Client: What is the target, and where is the site?

Consultant: It is an Apea-like HEPN domain-containing protein from Saccharophagus degradans, possibly just one domain. The site combines helices and loops near the C-terminus with an N-terminal loop.

Client: Here is the target sequence: MKIYLSCYKCNHQKKYPSTLVDNGIYELACENGHKISICLQQTKFEQLYEISLNAIIDGYFREAVASMNAAIERFYEFYIEFVMTENKRGDTFDDVWKRVSSQSERQLGAYIFLYTLKNNRIPPLLSNNKVSFRNSVVHEGEFPTADKTTDFCKSATDVIVPVLKEMKGEWDIFRAVRIRDMTEKYGAPSLNEDVQLESPISCLEAIENGATFEQTLKMLASMRNA

And the starting nanobody: QVQLQESGGGLVQAGGSLRLSCAASEHTDNLAAVGWFRQAPGKEREFVAAINTKGGSTYYADSVKGRFTISRDNAKRTQYLQMSSLKPEDTAVYYCAASFLSNVRLLERTAFYWGQGTQVTVSS

Predicted structure:
Amino acid sequence: MKIYLSCYKCNHQKKYPSTLVDNGIYELACENGHKISICLQQTKFEQLYEISLNAIIDGYFREAVASMNAAIERFYEFYIEFVMTENKRGDTFDDVWKRVSSQSERQLGAYIFLYTLKNNRIPPLLSNNKVSFRNSVVHEGEFPTADKTTDFCKSATDVIVPVLKEMKGEWDIFRAVRIRDMTEKYGAPSLNEDVQLESPISCLEAIENGATFEQTLKMLASMRNA
Amino acid sequence: QVQLQESGGGLVQAGGSLRLSCAASEHTDNLAAVGWFRQAPGKEREFVAAINTKGGSTYYADSVKGRFTISRDNAKRTQYLQMSSLKPEDTAVYYCAASFLSNVRLLERTAFYWGQGTQVTVSS
């Protein structure tokens, strides 16, 4: 997936293409001679969600399912960190996570229990049919149809968005976890010099604000062609 | 389906003032950024002003900064463009636009709903 960076010293007048990097730091030398570092204010689950929707638009349906599954799993990780941070255990998260992170079923189990403890209800989850579909695509190499891919990604969206909206109701905690991930977990540099913080376009934000999945795909496709 | 409707356009003398309104036909509590664009005859559509509906932060084109003020009444789901010190070069069709996304600087690229336009004519 291509991302587009801009220089704040040039008032964002020109877009410079880049690709996602794991450390979250983007170096830009603009045509006017400014040299800046850019840190994206976007979590890994949001980036993987964007990759999945871009893959749908491009007709890479296997890749869309795989990236969406990765988005759900990184969402579970982010939620667990959020709950632990809310309960003043945020600084122990990395050590605890090491005991769970080796298997997706352990990650899911931790998510379900922490969500249920916090909210006194079971979280939205993928149905057994959607889990089986994901496994056949990711592990057995099934070529999914556009309709089945869209249906899976809509189901994944229904897992993430209701919970994400609840988390954003506790904004100070949500922001603290996101900043910690940017600065400590993903290797972003110290923010002590010419670092631009960037808030990129988010398809999840559109859905949180009431767009349908189809409207969000149309919006994303339109933005790519502009 | 959401439709945006502009009103308040018309003829005004240079130096005068005009207030544009944009109302949504239905369910728009979820719009995160709203704004105004304009298109003069033979020119490309250009950004005028935008407002974030949640935080109320604003962004203006340089050509209108200090003269135009955007505001929003979230209870009425209506945005306003107060235009003052109008010049003949402000003559255009004015369009309101709305997006599910909060980034006001990118509203032209992110806008999902557009109005039909209202004519503003500034005579010398």
């Amino acid at each position: 997936m291509k991302i587009y960076l801009s220089c704040y010293k040039c008032n964002h007048q020109k877009k410079y293409p880049s690709t996602l990097v794991d450390n979250g730091i983007y170096e830009l030398a603009c045509e006017n001679g400014h040299k800046i570092s850019i840190c994206l204010q976007q979590t890994k689950f949001e980036q993987l969600y964007e990759i999945s929707l871009n893959a749908i638009i491009d007709g890479y349906f296997r890749e869309a399912v795989a990236s969406m599954n990765a988005a759900i799993e990184r969402f579970y990780e982010f939620y667990i960190e959020f709950v632990m941070t809310e309960n003043k255990r945020g600084d122990t998260f990395d050590d605890v996570w090491k005991r769970v992170s080796s298997q997706s079923e352990r990650q899911l189990g931790a998510y379900i229990f922490l969500y249920t403890l916090k909210n006194n209800r079971i979280p939205p989850l993928l149905s057994n049919n959607k889990v089986s579909f994901r496994n056949s695509v990711v592990h057995e190499g099934e070529f999914p149809t556009a309709d089945k891919t869209t249906d899976f990604c809509k189901s994944a969206t229904d897992v993430i968005v209701p919970v994400l909206k609840e988390m954003k109701g506790e904004w100070d905690i949500f922001r603290a976890v996101r900043i910690r991930d940017m600065t400590e977990k993903y290797g972003a540099p110290s923010l002590n010099e010419d670092v631009q913080l960037e808030s990129p376009i988010s398809c999840l934000e559109a859905i949180e604000n009431g767009a349908t999945f189809e409207q969000t795909l149309k919006m994303l496709a339109s933005m790519r062609n502009a | 389906q959401v439709q945006l409707q502009e009103s308040g356009g018309g003829l005004v003398q240079a130096g005068g003032s005009l207030r544009l309104s944009c109302a949504a036909s239905e369910h728009t509590d979820n719009l995160a950024a709203v704004g105004w664009f304009r298109q003069a005859p033979g020119k490309e559509r250009e950004f005028v002003a935008a407002i974030n509906t949640k935080g109320g932060s604003t962004y203006y084109a340089d050509s209108v900064k200090g003269r135009f003020t955007i505001s929003r009444d979230n209870a009425k789901r209506t945005q306003y463009l107060q235009m003052s010190s109008l010049k003949p070069e402000d003559t255009a069709v004015y369009y309101c636009a709305a997006s599910f996304l909060s980034n006001v600087r990118l509203l032209e690229r992110t806008a999902f709903y557009w109005g039909q336009g209202t004519q503003v004519t500034v005579s010398s």

Consultant: Numbering is sequential along each chain, and substitutions are always in the nanobody. Structures and binding outcomes are all predicted, with nothing measured.

Client: What does asparagine 30 to serine do? This CDR1 residue rests against target Asn209 and Gly210.

Consultant: It ranks about the same, so the starting design remains the baseline. Serine hydrogen-bonds to Asn209's backbone, perhaps offsetting the lost packing.

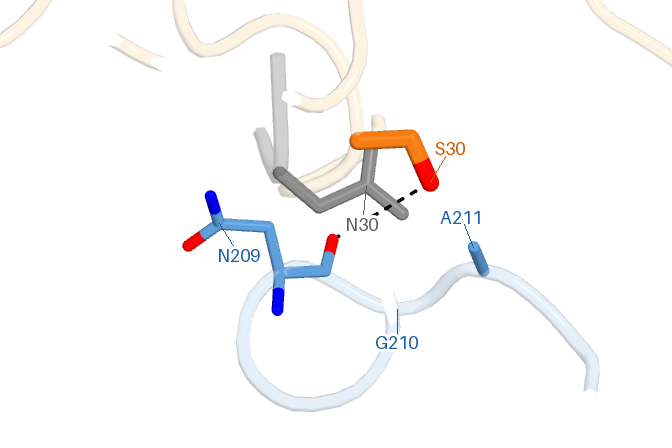
Asparagine 30 to serine beside Asn209, Gly210 and Ala211, with the old side chain gray, the new orange and target residues blue. Throughout, dashed lines are the polar contacts of just the one model drawn; only those that persist from model to model count as bonds in the text.

Client: And phenylalanine 100 to arginine with arginine 105 to serine, in CDR3? Phe100 touches target Ala206, Ala211 and Gln215, and its backbone hydrogen-bonds to Asn209; Arg105 hydrogen-bonds to target His12.

Consultant: This variant is predicted to bind far worse, with no reliable placement. A charge may suit the alanine patch poorly, but either substitution could be responsible.

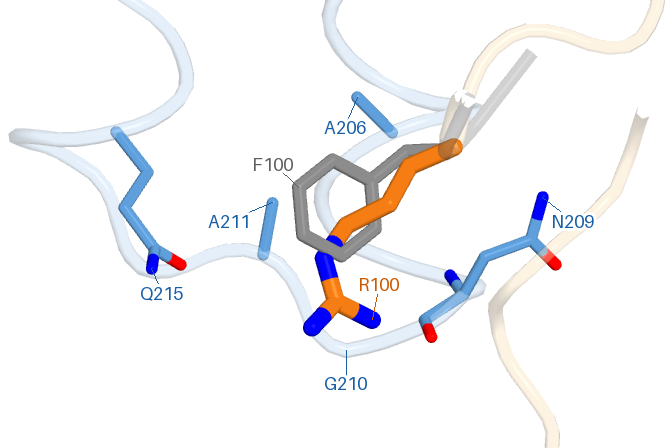
Phenylalanine 100 to arginine, overlaid on the baseline pose near Ala206, Ala211 and Gln215.

Client: What about asparagine 30 to leucine with asparagine 103 to methionine? Asn30 meets target Asn209 and Gly210, while Asn103 grazes target Ser199.

Consultant: The pair underperforms in silico, and its pose is uncertain. Both lose polar amides, which may matter, though their effects are inseparable.

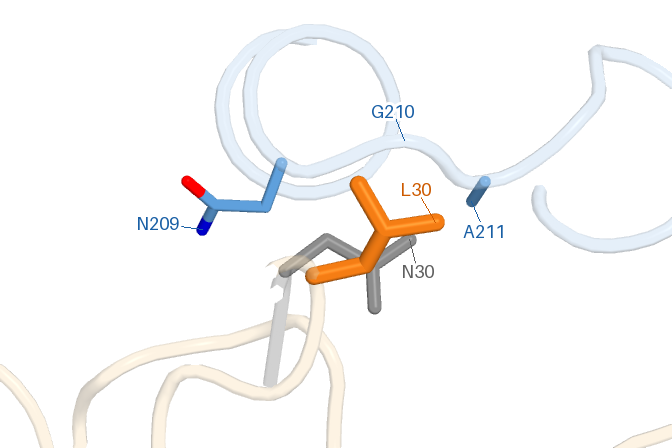
Asparagine 30 to leucine, overlaid on the baseline pose near Asn209 and Gly210.

Client: Tyrosine 113 to glutamate? The tyrosine hydrogen-bonds to target Gln215.

Consultant: That ranks worse, without a dependable pose. Glutamate can accept hydrogen bonds but may lack the reach.

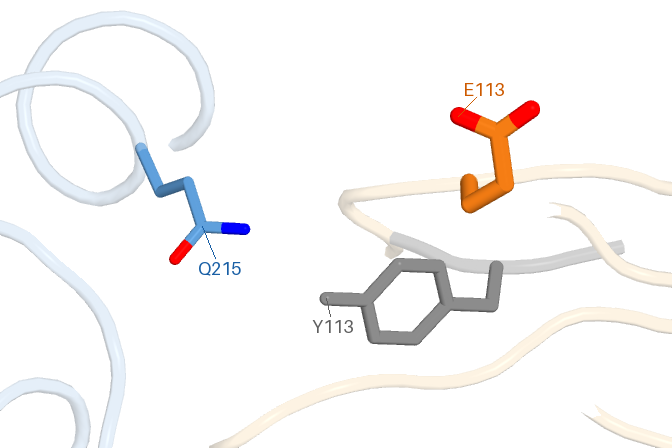
Tyrosine 113 to glutamate beside Gln215.

Client: Leu101 nestles among target Ile201, Glu205, Ala206 and Met219. How does leucine 101 to glycine fare?

Consultant: Predicted binding is far worse, and the placement unclear. Glycine probably empties a largely hydrophobic pocket and loosens the loop.

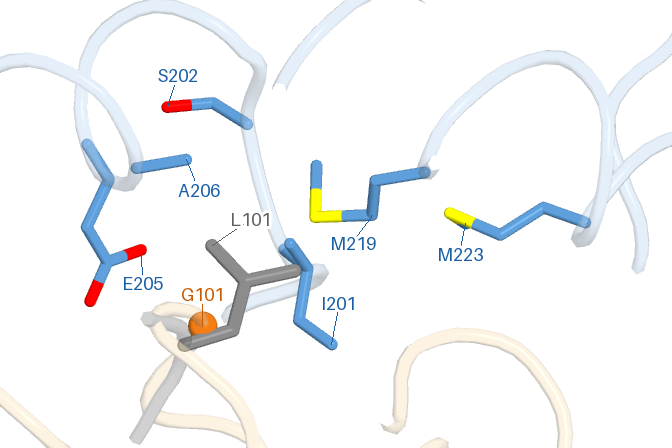
Leucine 101 to glycine among Ile201, Glu205, Ala206 and Met219.

Client: And phenylalanine 100 to valine, where the ring covers target Ala206, Ala211 and Gln215?

Consultant: It ranks far worse, with no trustworthy pose. Hydrophobicity alone seems insufficient; valine is probably too small to span the patch.

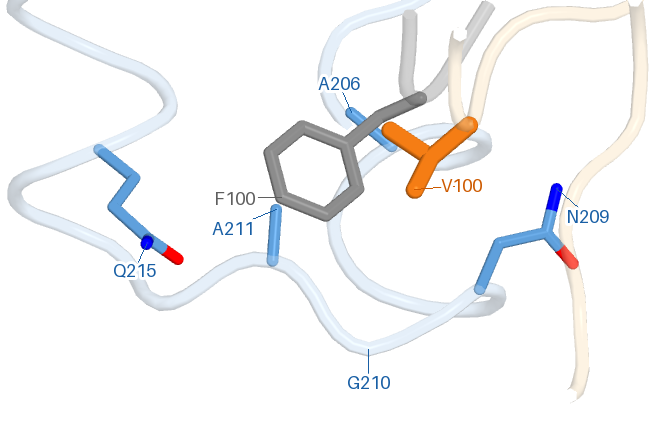
Phenylalanine 100 to valine near Ala206, Ala211 and Gln215.

Client: Arginine 105 to threonine with arginine 109 to serine? Arg105 hydrogen-bonds to target His12, and Arg109 brushes target Lys15 and Met223.

Consultant: Together they are predicted to bind worse, and the pose is unresolved. Shorter side chains may lose contact, but neither can be singled out.

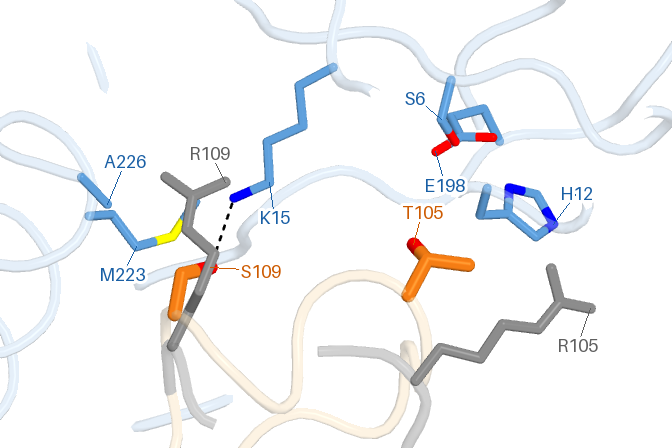
Arginine 105 to threonine and arginine 109 to serine near His12, Lys15 and Met223.

Client: What of arginine 105 to tyrosine, at that same hydrogen bond to target His12?

Consultant: It outperforms the baseline in silico and replaces it. Tyrosine makes no persistent target contact, so the benefit may be indirect. Binder Phe100 gains packing against target Asn209 and Gly210, and binder Asn103 hydrogen-bonds to target Ser199's backbone, while binder Asn30 leaves Gly210.

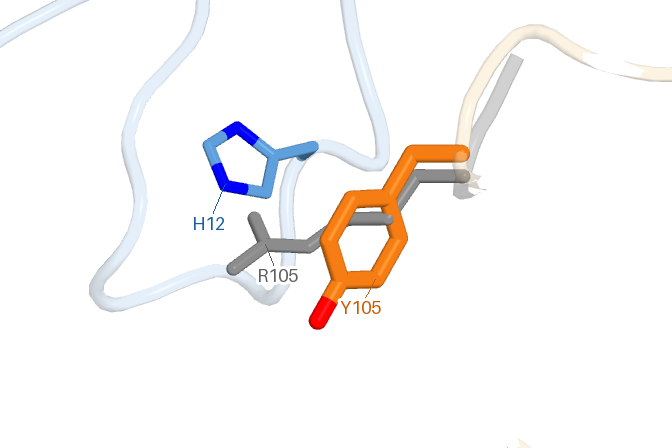
Arginine 105 to tyrosine near His12.

Client: Asparagine 103 to serine, at that bond to target Ser199?

Consultant: The variant ranks far worse and cannot be placed reliably. Serine may be too short to keep the bond.

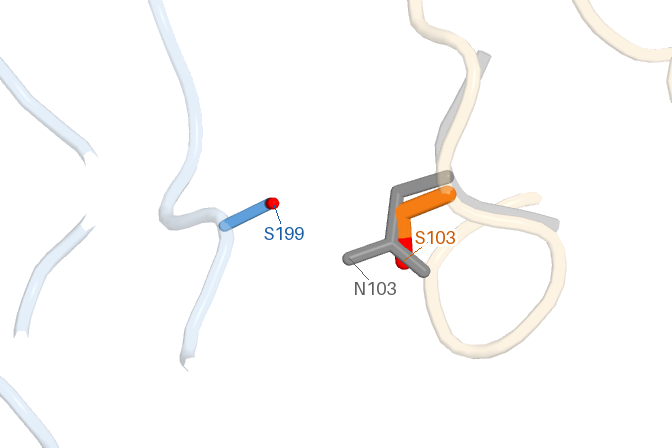
Asparagine 103 to serine beside Ser199.

Client: And asparagine 30 to serine on this baseline? Asn30 lies against target Asn209, their backbones hydrogen-bonded.

Consultant: Now it is predicted to bind far worse, with an uncertain pose. Serine retains the backbone, so the contacts offer little explanation. Its earlier tolerance apparently depended on context.

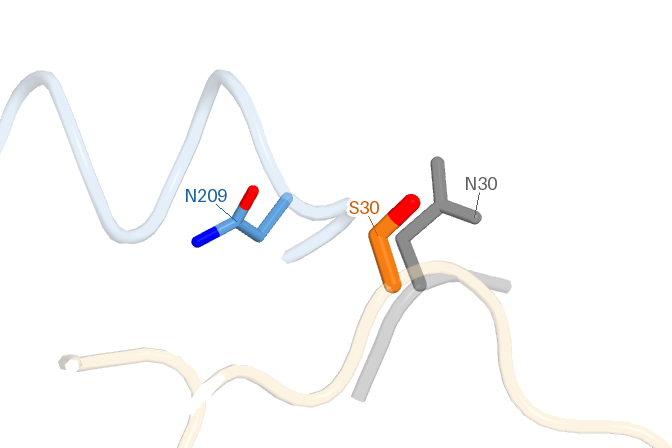
Asparagine 30 to serine beside Asn209.

Client: Aspartate 29 to glycine with leucine 101 to serine? Asp29 skims target Asn209 and Gly210; Leu101 occupies the pocket by target Ile201 and Met219.

Consultant: They underperform heavily in silico, leaving no credible pose. Lost pocket packing would fit the earlier Gly101 result, though Gly29 may contribute.

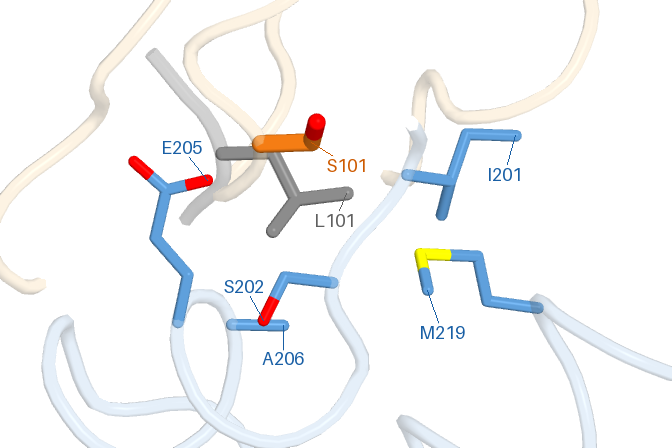
Leucine 101 to serine among Ile201, Ala206 and Met219.

Client: Leu106 leans on target Ile201. What about leucine 106 to asparagine?

Consultant: It ranks better and becomes the baseline. Asparagine still touches Ile201, and binder Tyr59, in CDR2, now meets target Asn11 and hydrogen-bonds to the backbones of Asn11 and His12. Binder Phe100, Arg109 and Thr110 lose packing against target Asn209, Met223 and Met219, respectively. The nanobody may settle closer to the N-terminal loop.

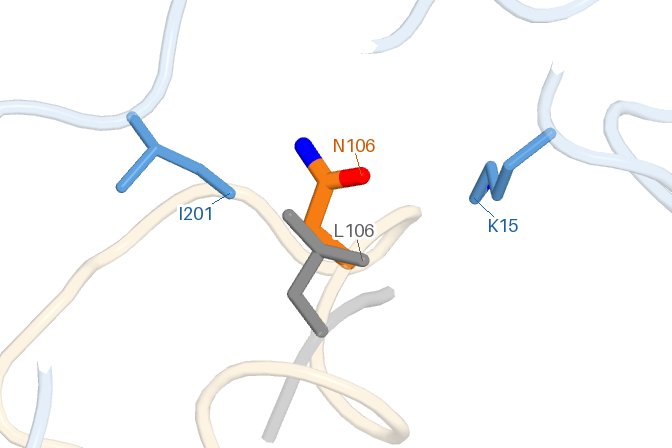
Leucine 106 to asparagine near Lys15 and Ile201.

Client: Leucine 101 to arginine with asparagine 106 to leucine? Both touch target Ile201, and Leu101 also reaches Glu205, Ala206 and Met219.

Consultant: This ranks far worse, with no convincing placement. Burying a charge is probably costly, but the variant also undoes the previous gain.

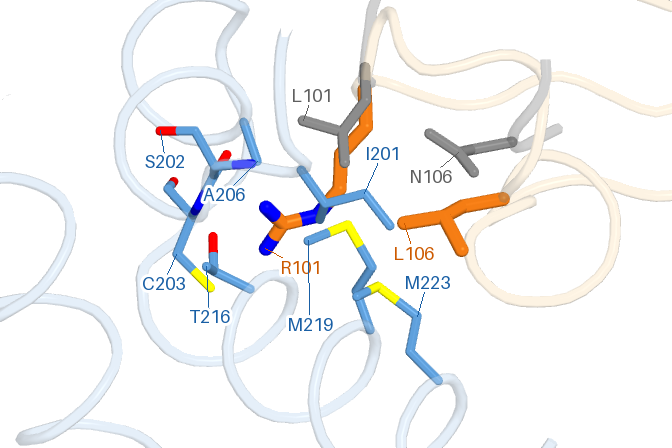
Leucine 101 to arginine and asparagine 106 to leucine, overlaid on the baseline pose near Ile201, Ala206 and Met219.

Client: Tyrosine 105 to arginine? By now Tyr105 rests on target His12, and its backbone hydrogen-bonds to target Lys15.

Consultant: The reversal is predicted to bind far worse. Arginine holds no lasting contact, binder Tyr59 loses its bonds to target Asn11 and His12, and binder Arg109 sits near target Lys15. A neutral ring seems to suit this positively charged neighborhood better.

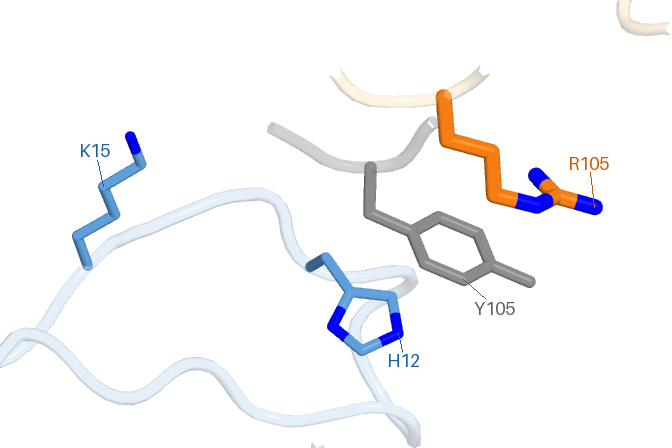
Tyrosine 105 to arginine near His12 and Lys15.

Client: What if lysine 54 to arginine accompanies tyrosine 105 to arginine? Lys54 has no stable target contact, while Tyr105 engages target His12 and Lys15.

Consultant: That also ranks far worse. Arg54 hydrogen-bonds to target Asn209, but Arg105 is disengaged, binder Tyr59 loses target His12, and binder Tyr60 loses target Asn11. The reversal alone probably suffices to explain it.

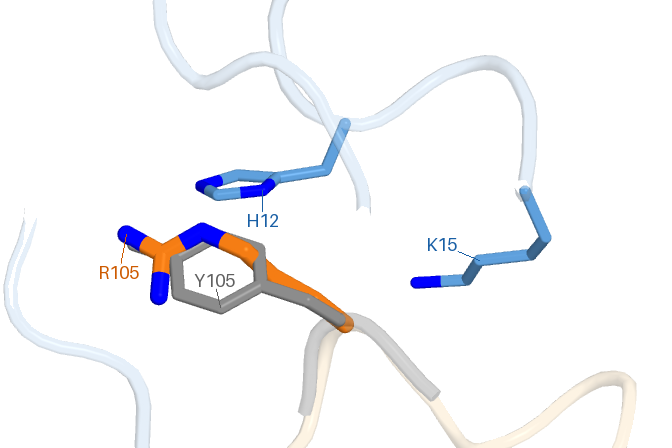
Tyrosine 105 to arginine near His12 and Lys15.

Client: Leucine 101 to isoleucine with arginine 109 to aspartate? Leu101 contacts target Ile201, Glu205, Ala206 and Met219; Arg109 touches target Tyr4 and hydrogen-bonds to Met223's backbone.

Consultant: The pair outperforms the baseline in silico and is kept. Ile101 fits against target Ile201, Ser202 and Ala206, and Asp109 against Met223. Binder Phe100 regains packing with target Asn209 and binder Phe112 gains Ala206 and Ala211, though binder Tyr59 loses its His12 hydrogen bond. Isoleucine preserves hydrophobic bulk and aspartate may ease repulsion from target Lys15, but neither is tested alone.

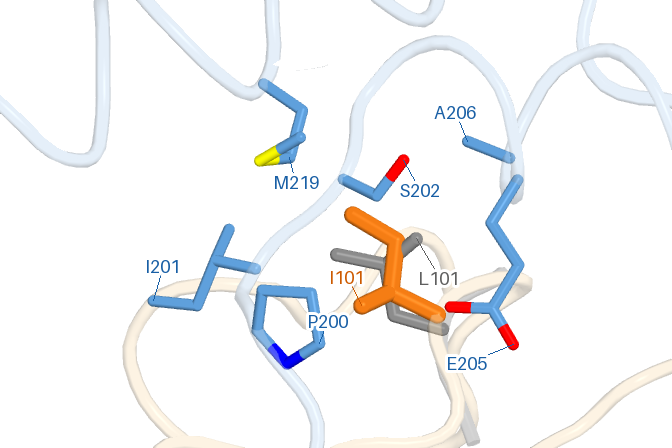
Leucine 101 to isoleucine among Ile201, Ser202 and Ala206.

Client: Which design is best overall?

Consultant: That last variant, carrying Ile101, Tyr105, Asn106 and Asp109. It ranks far better than the start, with a confidently predicted interface.

Its sequence is: QVQLQESGGGLVQAGGSLRLSCAASEHTDNLAAVGWFRQAPGKEREFVAAINTKGGSTYYADSVKGRFTISRDNAKRTQYLQMSSLKPEDTAVYYCAASFISNVYNLEDTAFYWGQGTQVTVSS

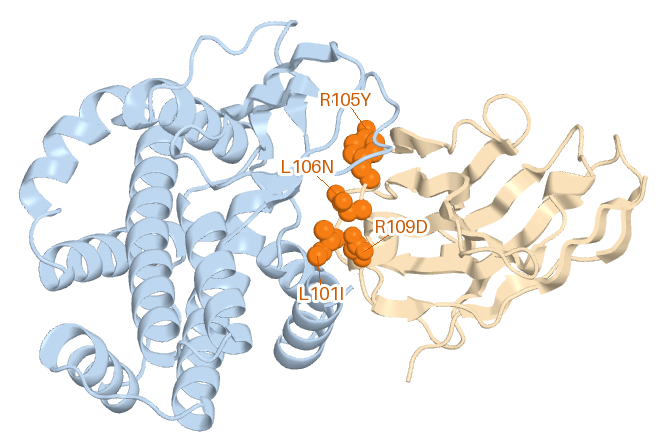
The final complex, with the target pale blue, the binder pale orange and side chains differing from the start as orange spheres.

Client: So what does this target want?

Consultant: The predictions favor a hydrophobic CDR3 core: a large ring at 100 over target Ala206 and Ala211, and a branched aliphatic residue at 101 against target Ile201, with binder Phe112 alongside. Around it they favor binder Asn30 at target Asn209, Asn103 at Ser199, Asn106 at Ile201 and Tyr113 at Gln215. Binder Ser102, never varied, hydrogen-bonds to target Glu205.

At the target's N-terminal loop they favor binder Tyr105, while binder Tyr59, Tyr60, Asp62 and Lys65 engage target Asn11. Aspartate at 109 is plausible, though its own contribution is unknown. They disfavor shrinking 100, 101 or 103, glutamate at 113, arginine at 105 and, less certainly, arginine at 100 or 101.